# Reshaping a minibinder against a bacterial nucleotidyltransferase

The starting design is a 69-residue minibinder with two helices joined by a long, acidic loop. Its first helix lies along a helical face of the target, a bacterial nucleotidyltransferase.

Target: MNDAKLGQVFALLEAALLECEEEPQNALRLAALAKAFESTFEYVWKHFKREADQAGLETYSPRDALKAAAQLKLIDDLELWNQFLNARNLSVHDYLGMDDVVVVELVQKFRAEVQRLLD

Starting design: QLSRRERRTIIIYIIFLLLEILDAGNFNDDDFADDGDDGDDGDDGDDFFANEIFQRYFDFAFELLKRLQ

Co-folded model of the target and the binder:
């Protein structure tokens, strides 16, 4: 139940994706998508930390929380989630230098993984 | 009445606004700074009412987003 805000931030991620899927391409829409991705990732890894705490696993970083989530079978593709973490650590300058299609495809994969968690 | 372009622009700004609000409730912690220290949640009736009004504003803006999109 303390995950109600996770549901809200996830809905905002989906809203941002919908706007990015509209044409024409718009730097403001991509900025909103990047922000929604970062915010959703923050809520998700903190959710994993709470699950790890309940299972007696100590976590000291987002990377630790992902490893714990894999150990607890909350996720089944740790390599993919490490890609999400790497993307989350990028700066705005880095995002502006990326292909828009690559950014959107990555966030679409992230949305699908988070949806699996919420099912 | 709003044009389609104006509508989409407003949608984007609402998304930014709601994300900022959610981040403020989550992002100001360092990764492991949530040590159980509270924000002073038992003392301030005025803070309680401000929080409730803020939540209603958030819910209204979120519903507006869904209708616009």
């Amino acid at each position: 139940m303390n995950d109600a805000k996770l549901g809200q931030v996830f809905a905002l991620l989906e809203a941002a994706l919908l706007e990015c899927e509209e044409e024409p391409q718009n730097a403001l829409r991509l900025a909103a998508l990047a922000k929604a991705f970062e915010s959703t990732f923050e809520y998700v890894w903190k959710h994993f930390k709470r699950e790890a705490d309940q299972a007696g696993l100590e976590t000291y970083s987002p990377r630790d929380a992902l490893k714990a989530a894999a150990q607890l079978k909350l996720i089944d593709d740790l390599e993919l989630w490490n890609q999400f973490l790497n993307a989350r650590n990028l700066s705005v300058h880095d995002y502006l230098g990326m292909d828009d299609v690559v950014v959107v495809e990555l966030v679409q994969k992230f949305r699908a993984e988070v949806q699996r968690l919420l099912d | 009445q709003l044009s389609r372009r104006e509508r989409r622009t407003i949608i984007i700004y609402i998304i930014f606004l709601l994300l900022e609000i959610l981040d403020a409730g989550n992002f100001n912690d360092d990764d492991f700074a949530d040590d159980g220290d509270d924000g002073d949640d038992g003392d301030d009736g005025d803070d309680f009412f401000a929080n409730e009004i803020f939540q209603r504003y958030f819910d209204f803006a979120f519903e507006l987003l869904k209708r616009l999109q």

Greasy side chains in the middle of that helix meet the target's Leu12, Leu28 and nearby alanines, while charged ones pair with target Glu19, Glu22 and Lys35. The second helix adds contacts around target Gln8 and Ala11.

Every structure and binding effect here is predicted by computer, not measured. Each variant is built from and compared with the template, the best design so far, and only improvements are carried forward.

## R8H

Binder Arg8, in the first helix, forms a salt bridge with target Glu19. With histidine there, the design is predicted to bind more tightly and becomes the template. His8 hydrogen-bonds to Glu19 and rests against it and the target's Glu22 and Arg29. A compact, mostly neutral ring probably suits this patch of mixed charges.

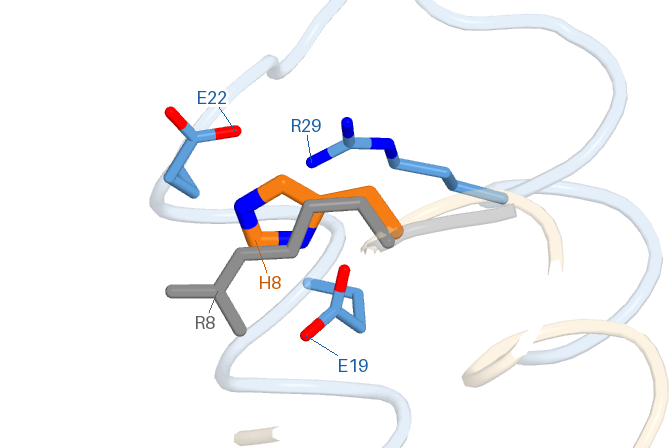
R8H with target Glu19, Glu22 and Arg29; the old side chain is gray, the new one orange and target residues blue. Each close-up shows one of several predicted models, with close polar atoms joined by dashes; some don't hold up in repeat predictions, and the text doesn't count them.

## L18Q and N26W

In the first helix, Leu18 touches target Leu12, while Asn26 meets target Tyr43 and hydrogen-bonds to the backbone of Lys46. Replacing both is predicted to weaken binding greatly. Gln18 still reaches Leu12 and Trp26 lies against target Glu42, Tyr43 and Lys46, but the binder shifts, pulling its Phe58 and Phe62 off the target. Either glutamine's polarity or tryptophan's bulk could be responsible.

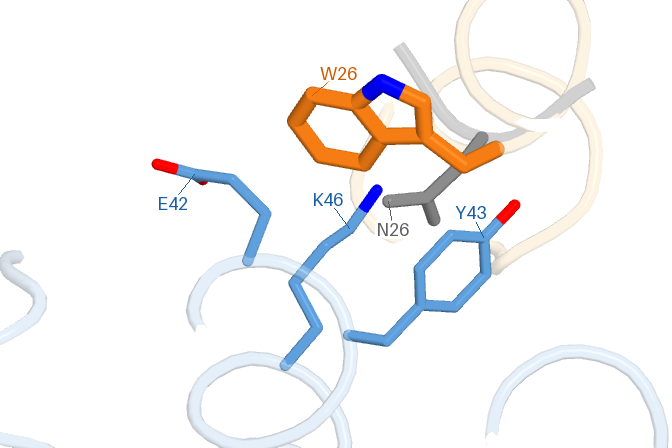
N26W with target Glu42, Tyr43 and Lys46.

## I15V and F54L

Binder Ile15 sits against target Ala15 and Ala16; Phe54, in the second helix, has no lasting target contact. This variant ranks higher and becomes the template. Val15 only grazes target Leu12, Ala15, Ala16 and Ala32, and Leu54 stays off the interface. Binder Leu22 picks up target Lys5, while binder Gln69 lets go of target Ala15 and Leu18. Smaller side chains may let the helices settle differently, but neither replacement can be credited alone.

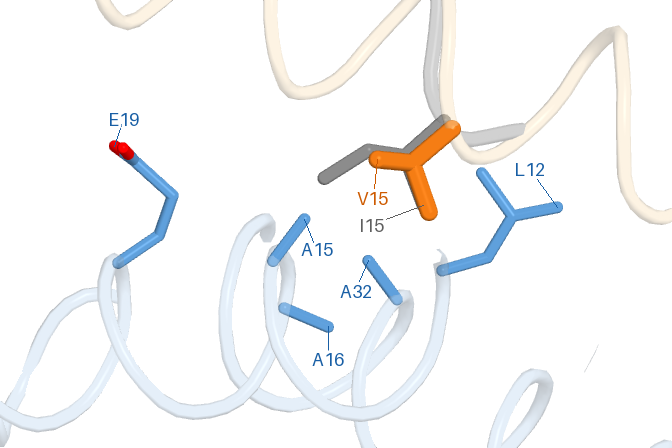
I15V with target Leu12, Ala15, Ala16, Glu19 and Ala32.

## F32I

Phe32, in the binder's loop, leans on target Trp45. Isoleucine leaves predicted binding about the same. It makes no stable target contact, so the aromatic pairing seems dispensable.

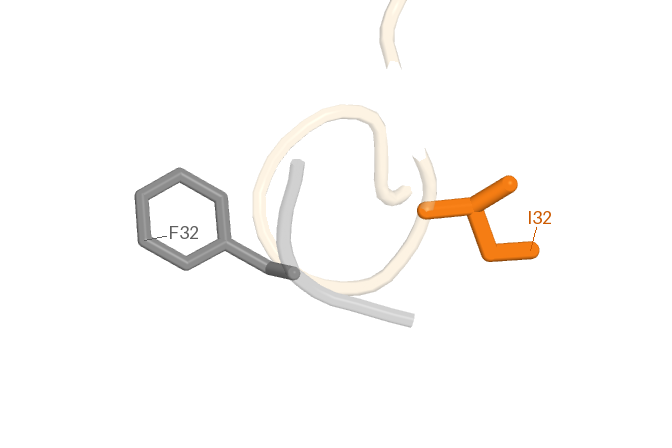
F32I, with the old binder overlaid on the new pose.

## L18G

This replacement removes the side chain that binder Leu18 rests on target Leu12. The predicted effect is strongly negative. Gly18 hardly reaches Leu12, and glycine probably costs both hydrophobic contact and helix stability.

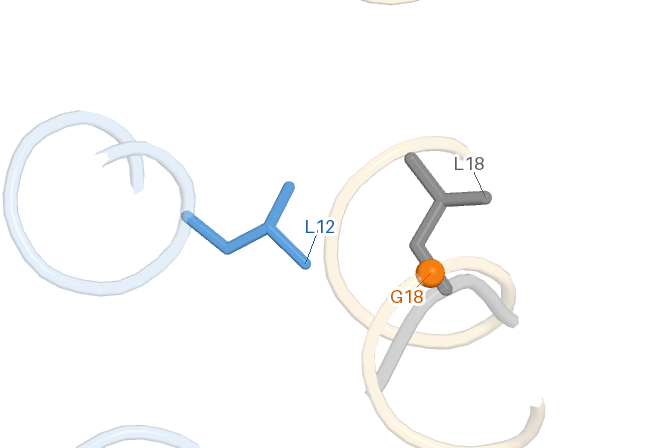
L18G with target Leu12.

## V15I and N26D

Binder Val15 skims the target's alanine patch, and Asn26 lies against target Tyr43. With both replaced, the design ranks lower. Ile15 regains fuller contact with target Ala15 and Ala16, and binder Gln69 returns to the surface. However, Asp26 only brushes target Lys5 and Tyr43, and binder Leu22 loses both. Loosening at that end of the helix may outweigh the gains.

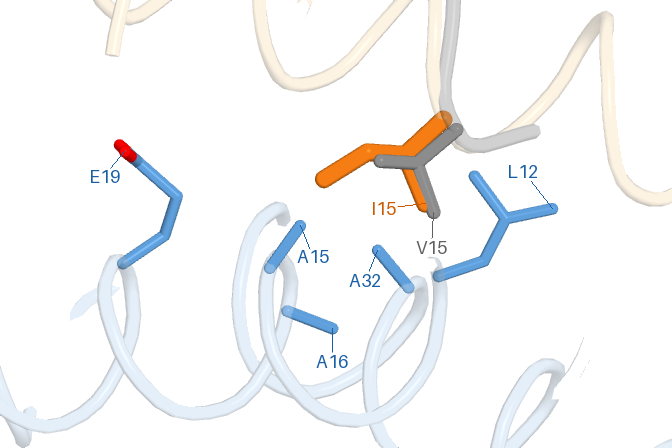
V15I with target Leu12, Ala15, Ala16, Glu19 and Ala32.

## F58E

Phe58 reaches from the second helix to target Gln8. With glutamate, the design is far less likely to bind, by the model. No reliable binding arrangement emerges, perhaps because a charge is poorly tolerated where the ring covered the interface's edge.

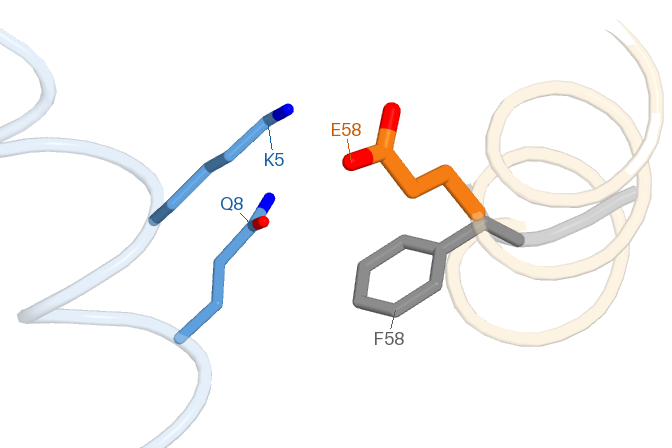
F58E overlaid on the template's pose, with target Lys5 and Gln8.

## L64K

Leu64, also in the second helix, makes no consistent target contact. The lysine variant ranks much lower, and its placement is uncertain. Target contacts cannot explain this; the leucine may support the binder's own fold.

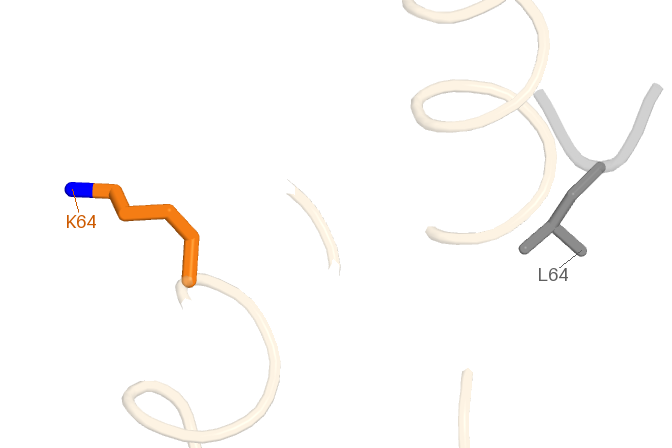
L64K overlaid on the template's pose.

## Y57I

Tyr57 is another second-helix residue without a regular partner on the target. Isoleucine here is predicted to weaken binding sharply. The model cannot place this variant with confidence, and the contacts offer no explanation.

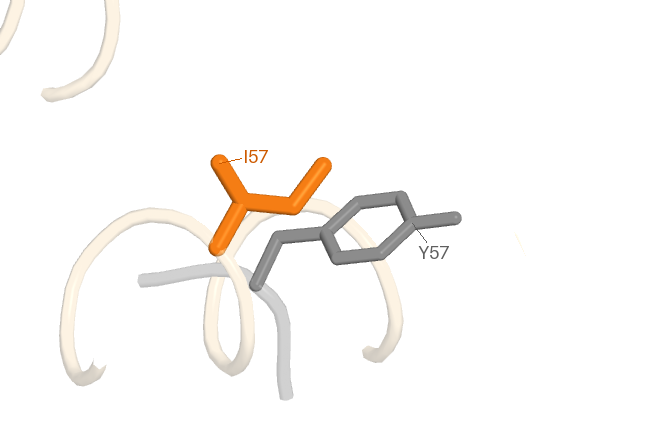
A close view of Y57I.

## Y13L

Tyr13, in the first helix, touches target Leu28. Predicted binding is essentially unchanged with leucine. Leu13 gives up that contact while binder Val15 moves against target Leu12, so the tyrosine appears optional.

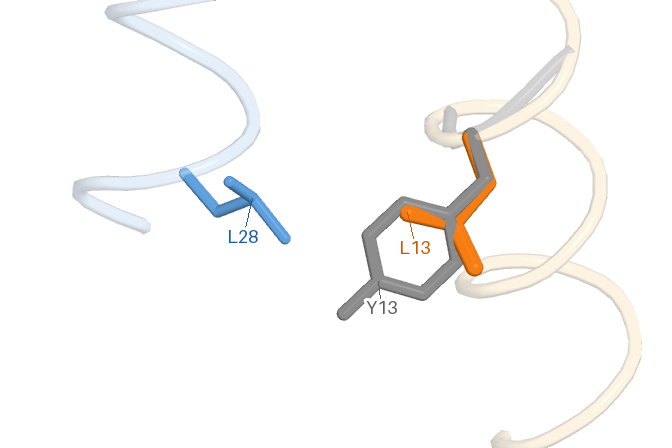
Y13L with target Leu28.

## Q55E

Gln55 sits in the second helix, clear of the interface. The glutamate variant ranks level with the template. Glu55 also stays clear, which probably makes its charge harmless, and binder Val15 again meets target Leu12.

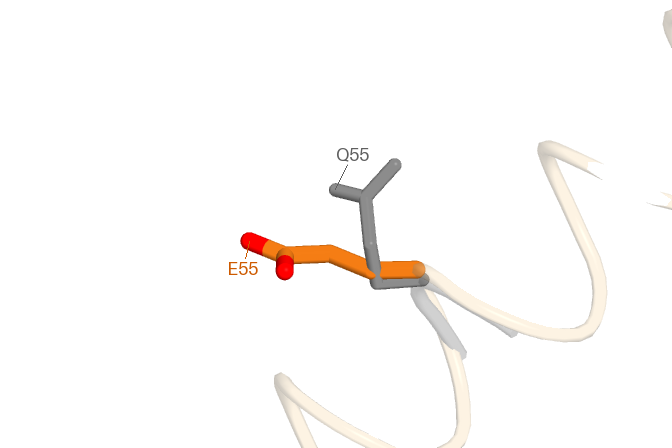
A close view of Q55E.

## E20Q

Binder Glu20 lies against target Lys35 and forms a salt bridge with it. Removing the charge has little predicted effect. Gln20 only grazes the lysine, while binder Val15 gains contact with target Leu12. The bridge may be expendable because binder Asp23 also pairs with Lys35.

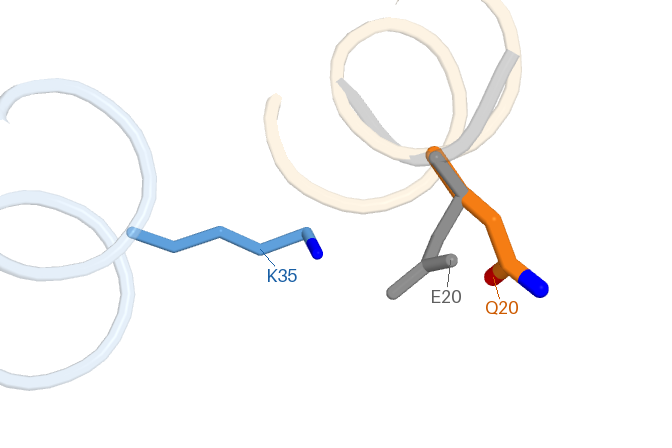
E20Q with target Lys35.

## V15I and Y57I

Binder Val15 lightly touches the alanine patch, and Tyr57 has no steady target partner. The double isoleucine variant ranks about the same as the template. Ile15 presses on target Ala15 and Ala16, while Ile57 stays off the interface. Binder Gln69 regains target Ala15, and binder Asp31 forms a salt bridge with target Lys46. These gains may offset the cost of Y57I alone; position 57 evidently depends on context.

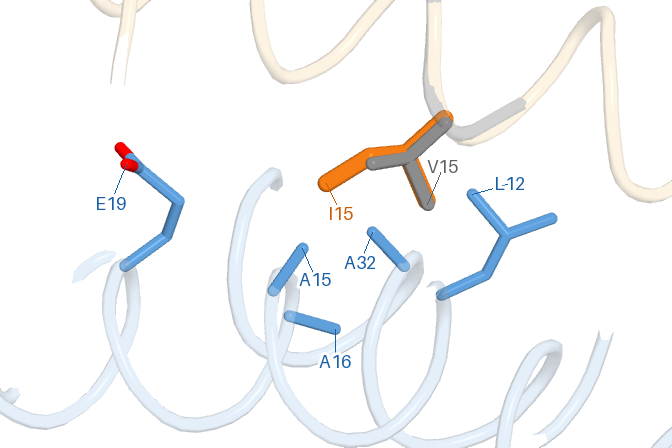
V15I with target Leu12, Ala15, Ala16, Glu19 and Ala32.

## L19W

Binder Leu19 nestles among target Leu12, Lys35 and Ala36 at the center of the interface. With tryptophan, the design is predicted to bind much more weakly. No dependable pose is found, probably because the double ring is too large for this space.

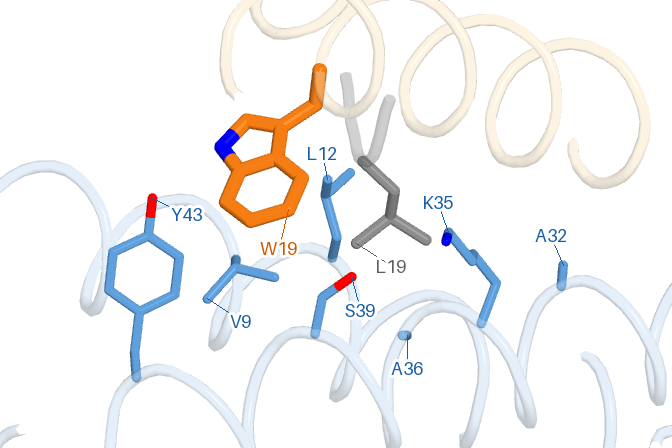
L19W with target Val9, Leu12, Ala32, Lys35, Ala36, Ser39 and Tyr43.

## H8R

Binder His8 hydrogen-bonds to target Glu19 and also touches Glu22 and Arg29. Restoring arginine has a large negative predicted effect. Arg8 recovers the salt bridge to Glu19 but brings its positive charge near target Arg29. Repulsion and the lost ring contacts would both fit the earlier gain from R8H.

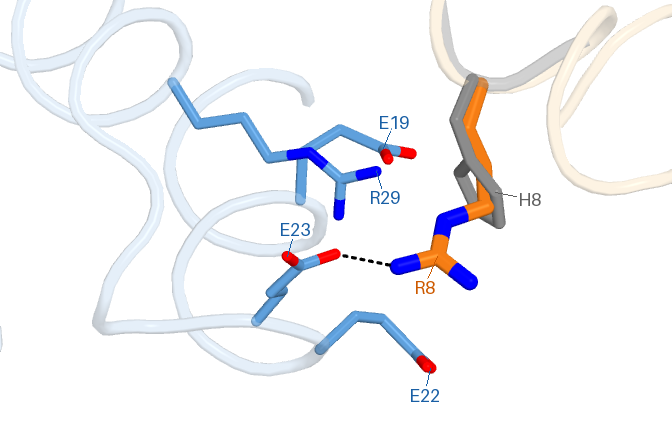
H8R with target Glu19, Glu22, Glu23 and Arg29.

## D31M

Asp31, in the loop, has no persistent target contact in the template. Methionine leaves the ranking much as it was. It finds no partner either, which probably explains the tolerance.

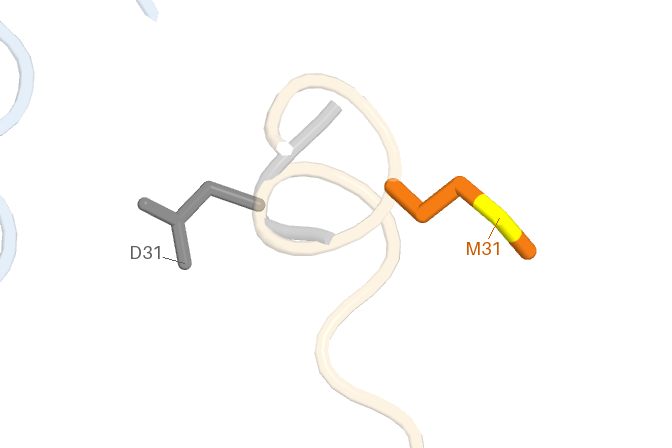
D31M, with the old binder overlaid on the new pose.

## L18F and D29M

Binder Leu18 rests on target Leu12, while the loop's Asp29 has no regular contact. Together, these replacements make binding far less likely, by the model. The binder's position becomes uncertain. Crowding by phenylalanine is plausible, though the loop change may contribute.

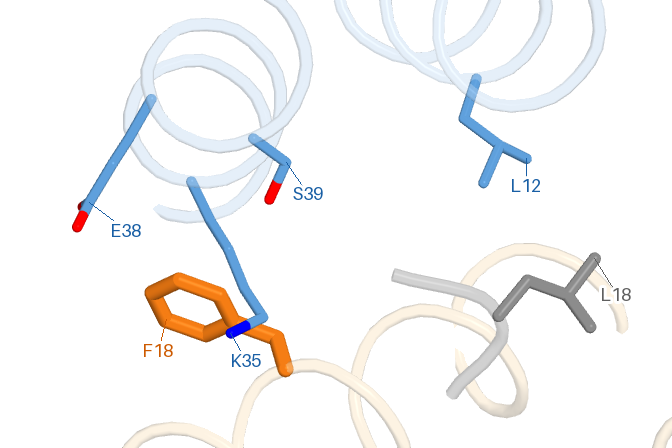
L18F overlaid on the template's pose, with target Leu12, Lys35, Glu38 and Ser39.

## D23T

Asp23, in the first helix, forms a salt bridge with target Lys35 and a hydrogen bond with Ser39. Threonine is predicted to weaken binding severely. The model settles on no convincing arrangement, perhaps because an uncharged, branched side chain cannot serve both partners.

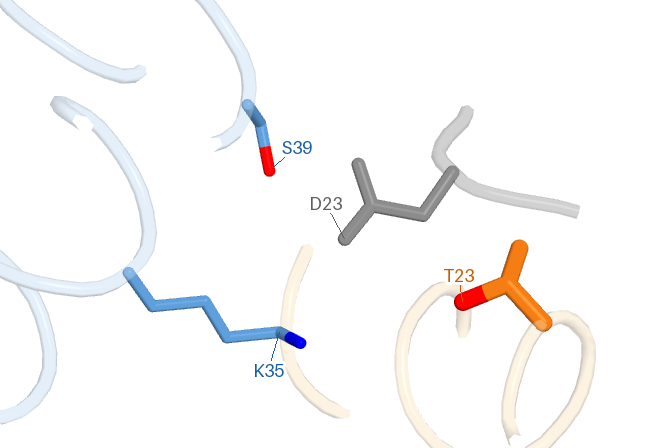
D23T overlaid on the template's pose, with target Lys35 and Ser39.

## L18I and F32L

Binder Leu18 touches target Leu12, and Phe32 touches target Trp45. This variant ranks far lower. Ile18 keeps its contact and Leu32 does not, while binder Glu20 loses its packing against target Lys35 and Leu22 leaves target Lys5 and Gln8. Since F32I was tolerated, isoleucine's branching at position 18 is the likelier cause, though it was not tested alone.

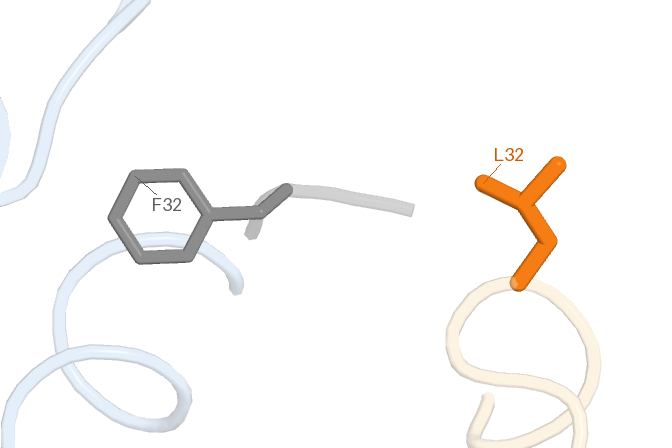
F32L, with the old binder overlaid on the new pose.

## The resulting design

The best design carries R8H, I15V and F54L. It ranks far above the start, with a confidently predicted interface.

Final design: QLSRRERHTIIIYIVFLLLEILDAGNFNDDDFADDGDDGDDGDDGDDFFANEILQRYFDFAFELLKRLQ

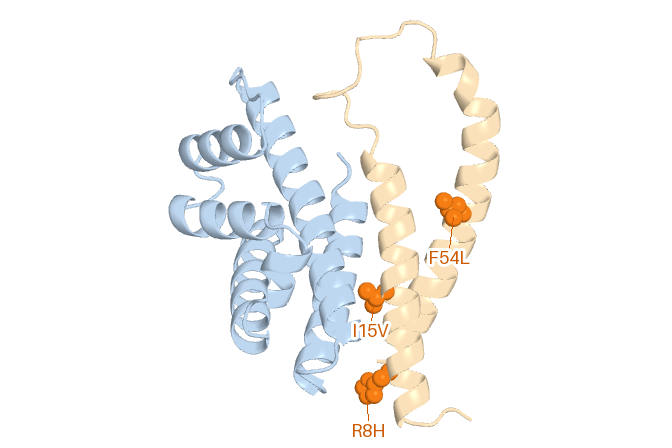
The final complex, with the target pale blue, the binder pale orange and changed side chains as orange spheres.

## What this target wants

The predictions favor a helix with a well-fitted hydrophobic face. Binder Leu18 and Leu19 cover target Leu12, and every variant altering either fares much worse, although most changes at 18 came paired. Binder Ile12, Phe16 and Leu22 extend that face but were not varied. Position 15 accepts valine or, in some contexts, isoleucine.

Around this core, the model prefers histidine at binder position 8, beside target Glu19 and Arg29, and aspartate at 23 for target Lys35 and Ser39. Phe58 belongs against target Gln8, and Asn26 is the safer choice beside target Tyr43. Binder positions 13, 20, 31, 32 and 55 tolerate the single replacements tried.

The predictions argue against arginine at binder position 8, bulk at 19, and new charges at 58 or 64. They also call for care with binder Tyr57 and Leu64, which can matter without steadily touching the target.